Biochemist: The target is GDP-mannose pyrophosphatase from Flavobacteriaceae.

Target sequence: MKYNVLNEKLVYNGFLKIKKATIIHDSFYKETSITCSREMLDRGDSVAVLLHEKDTNQLIFINQFRYPTIKKGTGWLKEIPAGELEFDEDPVECAIREVKEETGYKVNCLDHVSTFYATPGGSSERMYLYFGEVVEKDKEFIGGGVQEENEDILLCKFDASKIDTLLKSGIINDAKSIIALQWFIINKLK

Starting minibinder: MVRYMHFELDRPDGSILVVVVELLPGGYVNVRSVRESDSDPGVKVDMDAEDEEQLRRAVEAARQ

The predicted pose of the binder on its target:
């Protein structure tokens, strides 16, 4: 199965970068190739981290405003810490930096859970999902996000012994966070 | 499952190296990235023999 990008141009260049392309690609049927126009939100990859605070048995989440969600919810989402890679930044370094900035926790050891496309129907973004263990004293910084970037982040915690109830409640409705919690049930709670 | 560890290594000139390692099965360690702490993320540096020995000790200590 083959494809070729015949042309590609940046059609919106704001905070979001939208590209539009003419593409020719093979069909699953034996006919001629398909020529079509496609649009893409072209952005860098992201990291996300599920932290288990072992001594308190809490899972570390954050709460922040998410403009795209306001029509179907409050606009404030509870999510695991996450953020975008800087140019050429190592994903593990990024994960440690984002955890520090958002939650104030220092974490030096991470397990890779999965790397996946967040929304492949419209975005180039992949997400590197990690897991780490901390204790309460590892909160060495204030957290709360980067004020210079207008980030406003509140730390929140959930009891790891009640994850199945948390998932059933619908309170957590962010994909990366659901994936992380289900992974935790399978791999850490048994 | 792949485990990563992050270390900061002091150099004699006062600079700090940020090192990410990948812990592999069988106790094998793969150095994934090395950077000076005050550099841009894409600027890679090489470790010298003293850096490598410092890293080896740090990894052993972290593994207990």
């Amino acid at each position: 199965m083959k494809y070729n990008v015949l042309n590609e141009k940046l059609v919106y260049n704001g905070f979001l970068k939208i590209k539009k392309a003419t593409i020719i690609h093979d069909s699953f049927y034996k006919e001629t190739s398909i020529t079509c126009s496609r649009e893409m939100l072209d952005r860098g990859d992201s990291v996300a981290v599920l932290l288990h605070e072992k001594d308190t048995n809490q899972l570390i989440f954050i709460n922040q405003f998410r403009y795209p969600t306001i029509k179907k919810g409050t606009g404030w989402l509870k999510e695991i810490p996450a953020g975008e890679l800087e140019f050429d930044e190592d994903p593990v370094e990024c994960a440690i930096r984002e955890v520090k900035e958002e939650t104030g926790y220092k974490v030096n050891c991470l397990d890779h859970v999965s790397t996946f496309y967040a929304t492949p129907g419209g975005s180039s973004e992949r997400m590197y999902l990690y897991f780490g263990e901390v204790v309460e004293k590892d909160k060495e910084f204030i957290g709360g996000g980067v004020q210079e970037e207008n980030e406003d982040i509140l730390l929140c915690k959930f009891d790891a012994s009640k994850i199945d109830t948390l998932l059933k409640s619908g309170i957590i409705n962010d994909a990366k966070s659901i994936i992380a919690l289900q992974w935790f049930i399978i791999n850490k709670l048994k | 499952m792949v485990r990563y560890m992050h270390f900061e290594l002091d150099r004699p000139d006062g600079s700090i190296l940020v090192v990410v390692v990948e812990l592999l099965p069988g106790g094998y360690v793969n150095v994934r990235s090395v950077r000076e702490s005050d550099s841009d993320p894409g600027v890679k540096v090489d470790m010298d023999a003293e850096d490598e020995e410092q890293l080896r000790r740090a990894v052993e200590a972290a593994r207990q």

Structural biologist: All the structures and outcomes here are computed predictions about the interface, not measurements.

Biochemist: In the first round, what does M1V+K44R do to the binder's hold on the target?

Structural biologist: Predicted binding becomes stronger, so this variant becomes the parent. Both mutations sit in binder loops. V1 rests against target D111, as methionine did. K44 had no consistent contact, whereas R44 hydrogen-bonds to the backbone of target D88. Binder S33 and P41 also pick up packing on target D90 and E86, while V20 and S33 let go of target E93. Arginine's reach may help, but the two mutations share the credit.

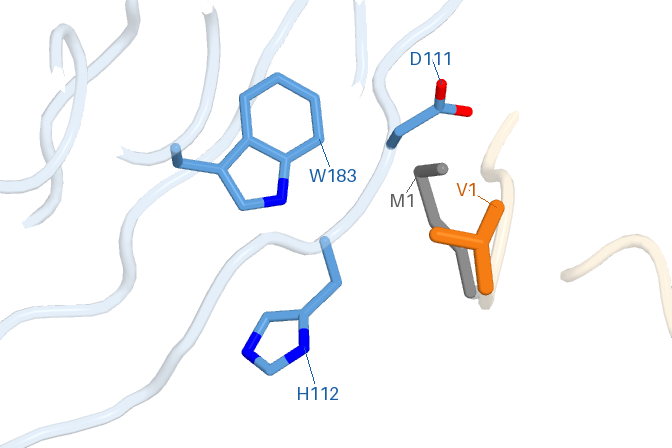
M1V beside target D111, H112 and W183, with the old side chain gray, the new one orange and target residues blue. The close-ups each come from a single predicted structure, whose polar contacts are dashed; the text counts only contacts that most of the models share.

Biochemist: Would M5D+H6V+R35V be preferred over the parent?

Structural biologist: No, neither is predicted to bind better, and the parent stays. The variant docks differently, however. In the parent, the binder's first strand contacts target C109, I96 and N108 through M5 and H6, while R35 in its third strand pairs with target E93. Now D5 forms a salt bridge with target K162, close to the like-charged D159. V6 lies against target K162, T165 and L166, and V35 against S169. That says little about their fit at the original site.

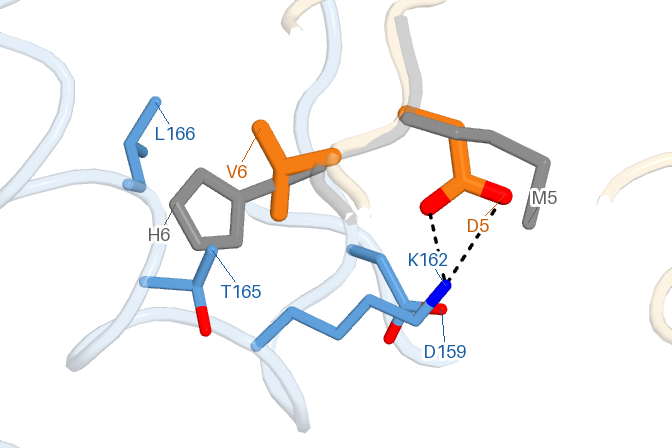
H6V and M5D with target D159, K162, T165 and L166, the old binder laid onto the new pose.

Biochemist: Evaluate the effect of R32Y on affinity.

Structural biologist: Predicted affinity decreases, so we keep the parent. Tyrosine, in the binder's third strand, still leans on target D90 but lacks arginine's salt bridge. Binder Y4 gains packing on target H112, while S33, P41 and R44 lose their contacts with target D90, E86 and D88. A bulky ring that makes no polar bond to D90 may sit poorly against this acidic loop.

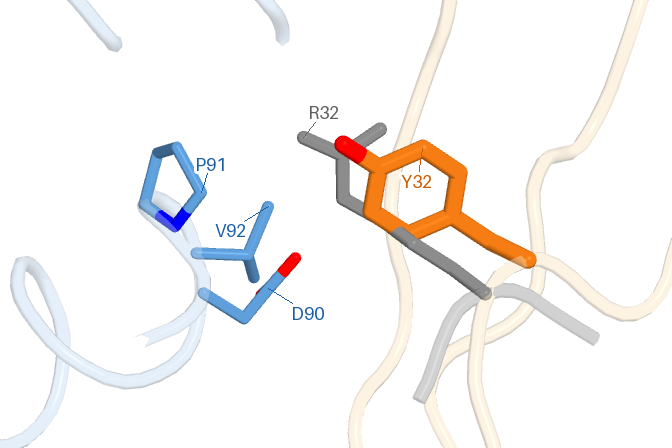
R32Y with target D90, P91 and V92.

Biochemist: How would you characterise the impact of R3Y on the bound state?

Structural biologist: The modelled bound state is greatly destabilised, and the mutation is dropped. R3, in the binder's first strand, lies against target C109 and forms a salt bridge with D111, despite the positive target K188 nearby. The tyrosine variant cannot be placed reliably, so I can only infer that the lost charge pairing matters.

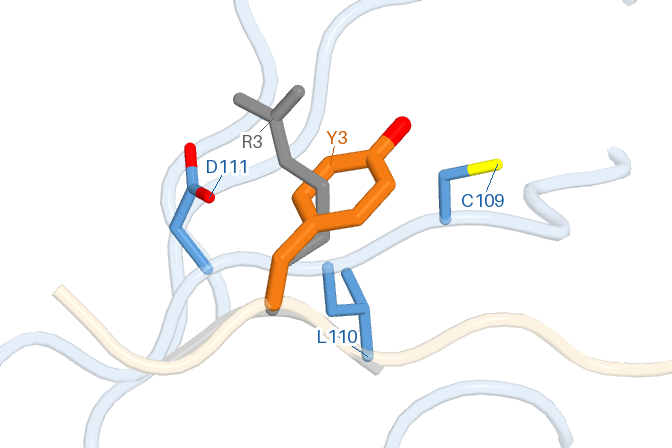
R3Y with target C109, L110 and D111.

Biochemist: What consequence does M5Y have for binding?

Structural biologist: Essentially none is predicted, and the parent stands. Tyrosine covers target C109 just as methionine does. This first-strand position seems to have room for a ring without profiting from it.

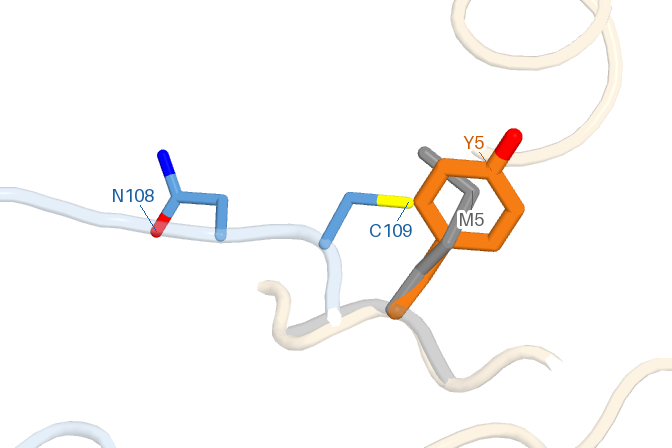
M5Y with target N108 and C109.

Biochemist: Would R3F+Y4R engage the target better than the parent?

Structural biologist: No, the parent is predicted to bind far better, and the variant has no dependable placement. Phenylalanine cannot replace R3's salt bridge to target D111. Binder Y4 normally nestles against target V92 and Y130, with its backbone bonded to L110, and arginine would bring charge to that largely hydrophobic spot. Either mutation could be responsible, though a ring at position 3 has already fared badly alone.

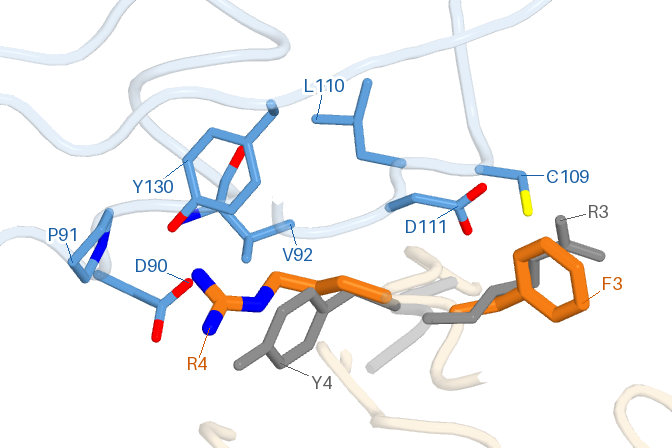
Y4R and R3F with target D90, P91, V92, C109, L110, D111 and Y130, the variant laid onto the earlier design's pose.

Biochemist: How does V2T+R3K+R35K affect affinity?

Structural biologist: Computed affinity falls, so none of these is kept. Binder T2 preserves the backbone bond to target H112. K3 still pairs with target D111 but no longer packs on C109, and K35 touches target E93 without arginine's salt bridge. New salt bridges, from binder E8 to target K106 and binder R44 to target E93, do not make up the difference. Positive charge alone may not replace arginine's length and shape, though no mutation is isolated here.

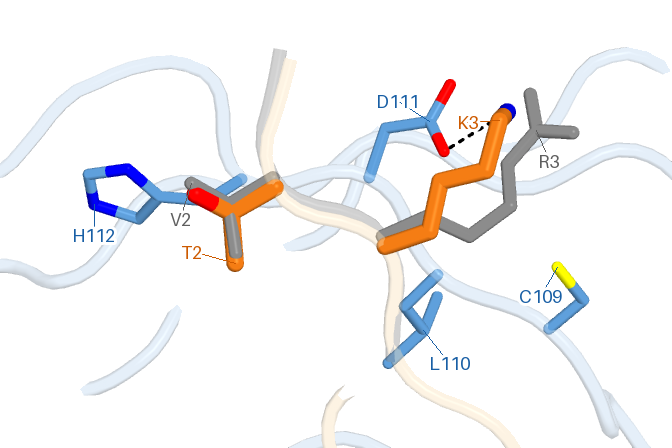
R3K and V2T with target C109, L110, D111 and H112.

Biochemist: What does M5Q+P41K+R44N do to the bound state?

Structural biologist: It is predicted to be destabilised, and the parent remains. The variant's position is too uncertain to assign contacts. The mutations replace M5 on target C109, P41 on target E86 and E89, and R44 at the backbone of target D88. Lysine might seem suited to those glutamates, but it sacrifices proline's rigidity, and asparagine may be too short to reach D88. I cannot apportion the loss.

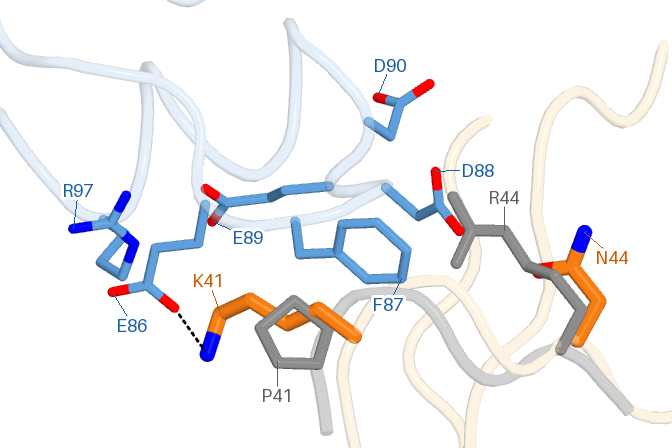
P41K and R44N with target E86, F87, D88, E89, D90 and R97.

Biochemist: What happens to binding with H6Q?

Structural biologist: Predicted binding becomes stronger, and this is the new parent. Binder Q6 retains the packing on target I96 and the backbone bond to N108, giving up only histidine's packing on N108. With no added contact, the gain has no clear explanation. Perhaps a long, flexible side chain settles against I96 more comfortably than a ring.

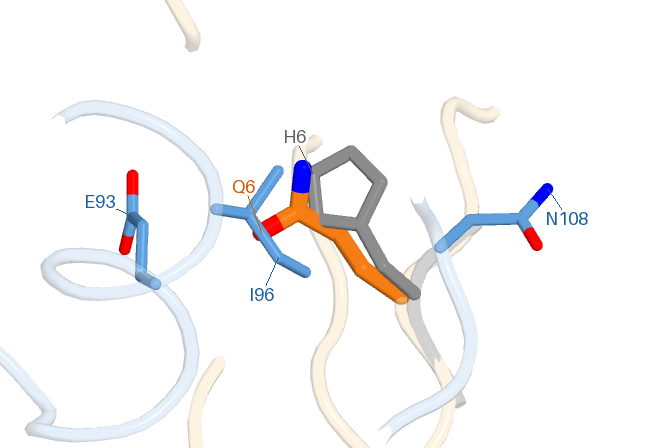
H6Q with target E93, I96 and N108.

Biochemist: Would P41V be preferred over this parent?

Structural biologist: No, the parent is expected to bind better. Valine meets the same target residues, E86 and E89, so the contacts do not explain the loss. Proline restricts the backbone and may hold this binder loop in a useful shape.

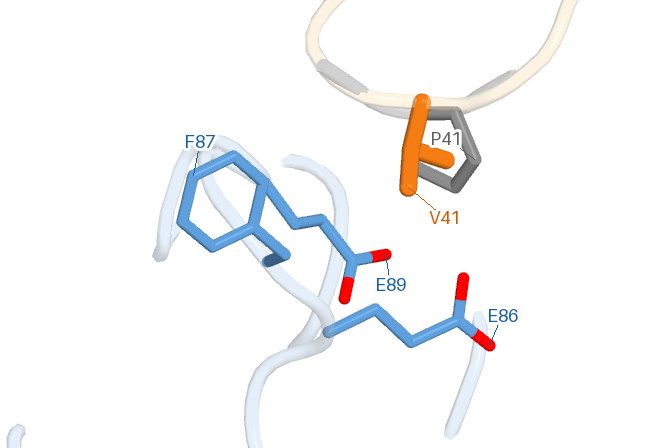
P41V with target E86, F87 and E89.

Biochemist: Evaluate the effect of Q6T on affinity.

Structural biologist: Predicted affinity decreases, so glutamine stays. Threonine also touches target I96 and keeps the backbone bond to N108. The partners are unchanged, leaving me to guess that a short, branched side chain fills this space less well.

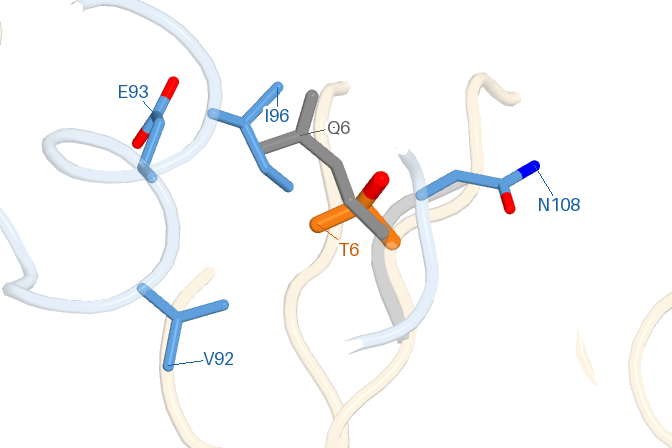
Q6T with target V92, E93, I96 and N108.

Biochemist: And the impact of V2N+Q6S on the bound state?

Structural biologist: The modelled complex is less stable, and we keep the parent. The backbone bonds from binder positions 2 and 6 to target H112 and N108 survive, but serine packs on N108 instead of I96. Binder V20 regains target E93, while S33 loses target D90. This fits a preference for length at position 6, although V2N may contribute.

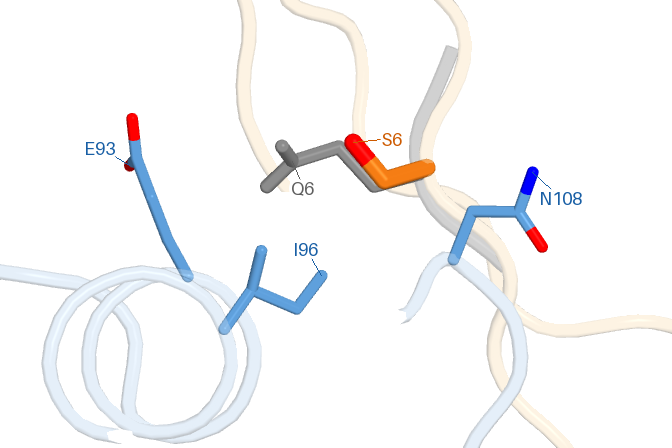
Q6S with target E93, I96 and N108.

Biochemist: What consequence does R32Q have for binding?

Structural biologist: Binding is predicted to strengthen, making this the parent. Glutamine trades the salt bridge with target D90 for a hydrogen bond and packing. Binder S33 also hydrogen-bonds to D90, and V20 packs on target E93. So position 32 need not be charged. Taken with the tyrosine result, this suggests D90 suits a slim polar partner that can bond to it at close range.

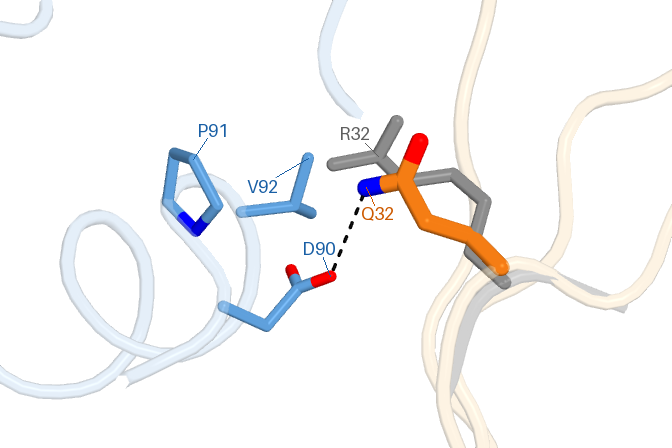
R32Q with target D90, P91 and V92.

Biochemist: Would Y4I+V18N+G42V be preferred for engaging the target?

Structural biologist: No, the parent is predicted to bind far better, and no trustworthy arrangement emerges for the variant. Isoleucine removes the binder's ring from target V92 and Y130. Asparagine replaces V18, which rests on target E93 from the second strand. Valine adds bulk where the binder's loop residue G42 only grazes target F87, D88 and E89. Any of these could upset the fit.

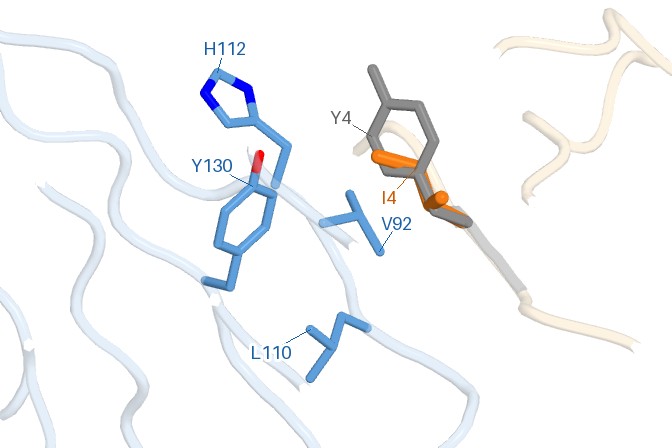
Y4I with target V92, L110, H112 and Y130.

Biochemist: How does V2T alone affect affinity?

Structural biologist: There is no discernible effect on predicted affinity, so the parent is unchanged. This binder loop residue bonds to target H112 through its backbone, which the similarly shaped threonine does equally well.

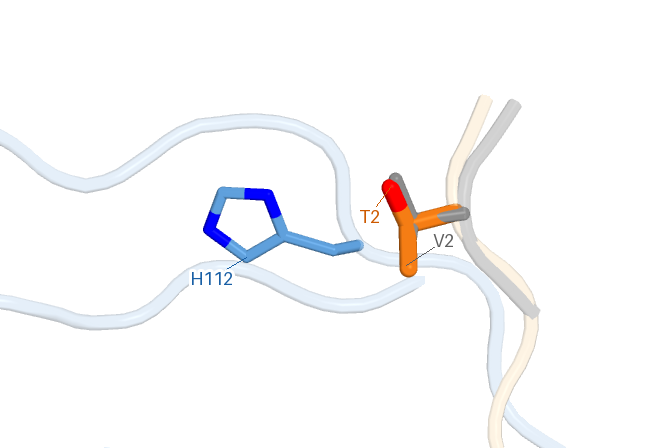
V2T with target H112.

Biochemist: How would you characterise the bound state with V2T+G27A+Y28D?

Structural biologist: It is predicted to be stabilised, and all three mutations enter the parent. T2 keeps the bond to target H112. Binder positions 27, in a loop, and 28, in the third strand, have no lasting target contact before or after, and S33 even loses its hydrogen bond to target D90. The contacts therefore offer no explanation. Since V2T alone was neutral, the other two may act indirectly, perhaps through the binder's fold.

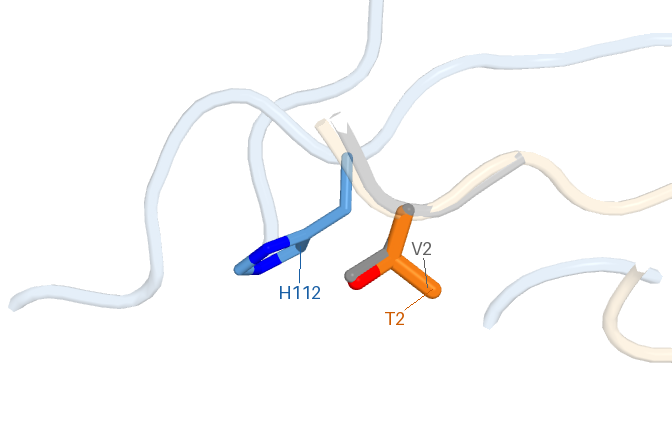
V2T with target H112.

Biochemist: What does Y4E+M5F do to binding?

Structural biologist: Predicted binding becomes much weaker, and the parent is retained. Binder E4 still touches target V92 and bonds to the L110 backbone, but loses Y130. F5 packs on target C109 as methionine does, and binder Q32 loses its hydrogen bond to target D90. Because a ring at position 5 was tolerated earlier, the likelier cause is swapping Y4's aromatic surface for a negative charge.

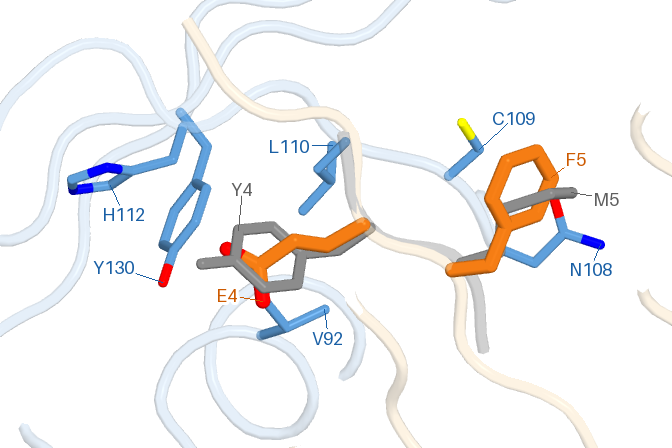
Y4E and M5F with target V92, N108, C109, L110, H112 and Y130.

Biochemist: Which design comes out best overall?

Structural biologist: The one carrying M1V+V2T+H6Q+G27A+Y28D+R32Q+K44R. It is predicted to bind far better than the starting design, with a confidently modelled interface.

Final sequence: VTRYMQFELDRPDGSILVVVVELLPGADVNVQSVRESDSDPGVRVDMDAEDEEQLRRAVEAARQ

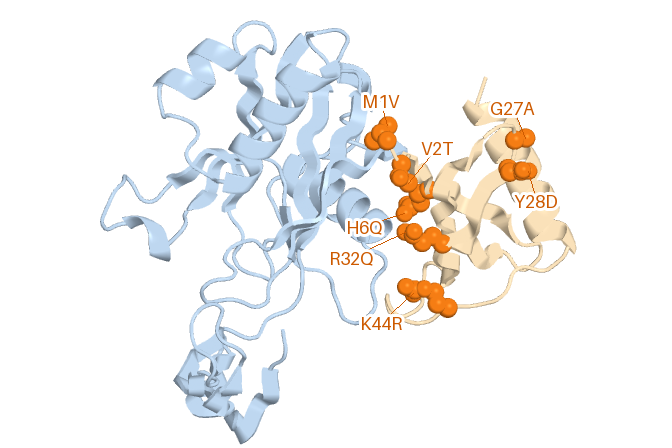
The whole final complex, with the target pale blue, the binder pale orange and side chains that differ from the start as orange spheres.

Biochemist: What does this target want from a binder?

Structural biologist: The predictions favor a binder strand running along the target's, with backbone bonds from positions 2, 4 and 6 to target H112, L110 and N108. Along it, they favor arginine at 3 for target D111 and C109, tyrosine at 4 against V92 and Y130, and glutamine at 6 against I96. There is more freedom at 2, which takes valine or threonine, and at 5, which takes methionine or tyrosine.

Facing the target's acidic loop and adjoining helix, they favor glutamine at 32 for D90 and proline at 41 against E86 and E89. Arginines at 35, for target E93, and 44, for the D88 backbone, also look useful, though neither was changed alone.

They argue against aromatic rings at 3 or 32, short side chains at 6 and valine at 41. Replacing Y4 looks especially risky, since every variant lacking it is predicted to bind far worse, although each carries other mutations too.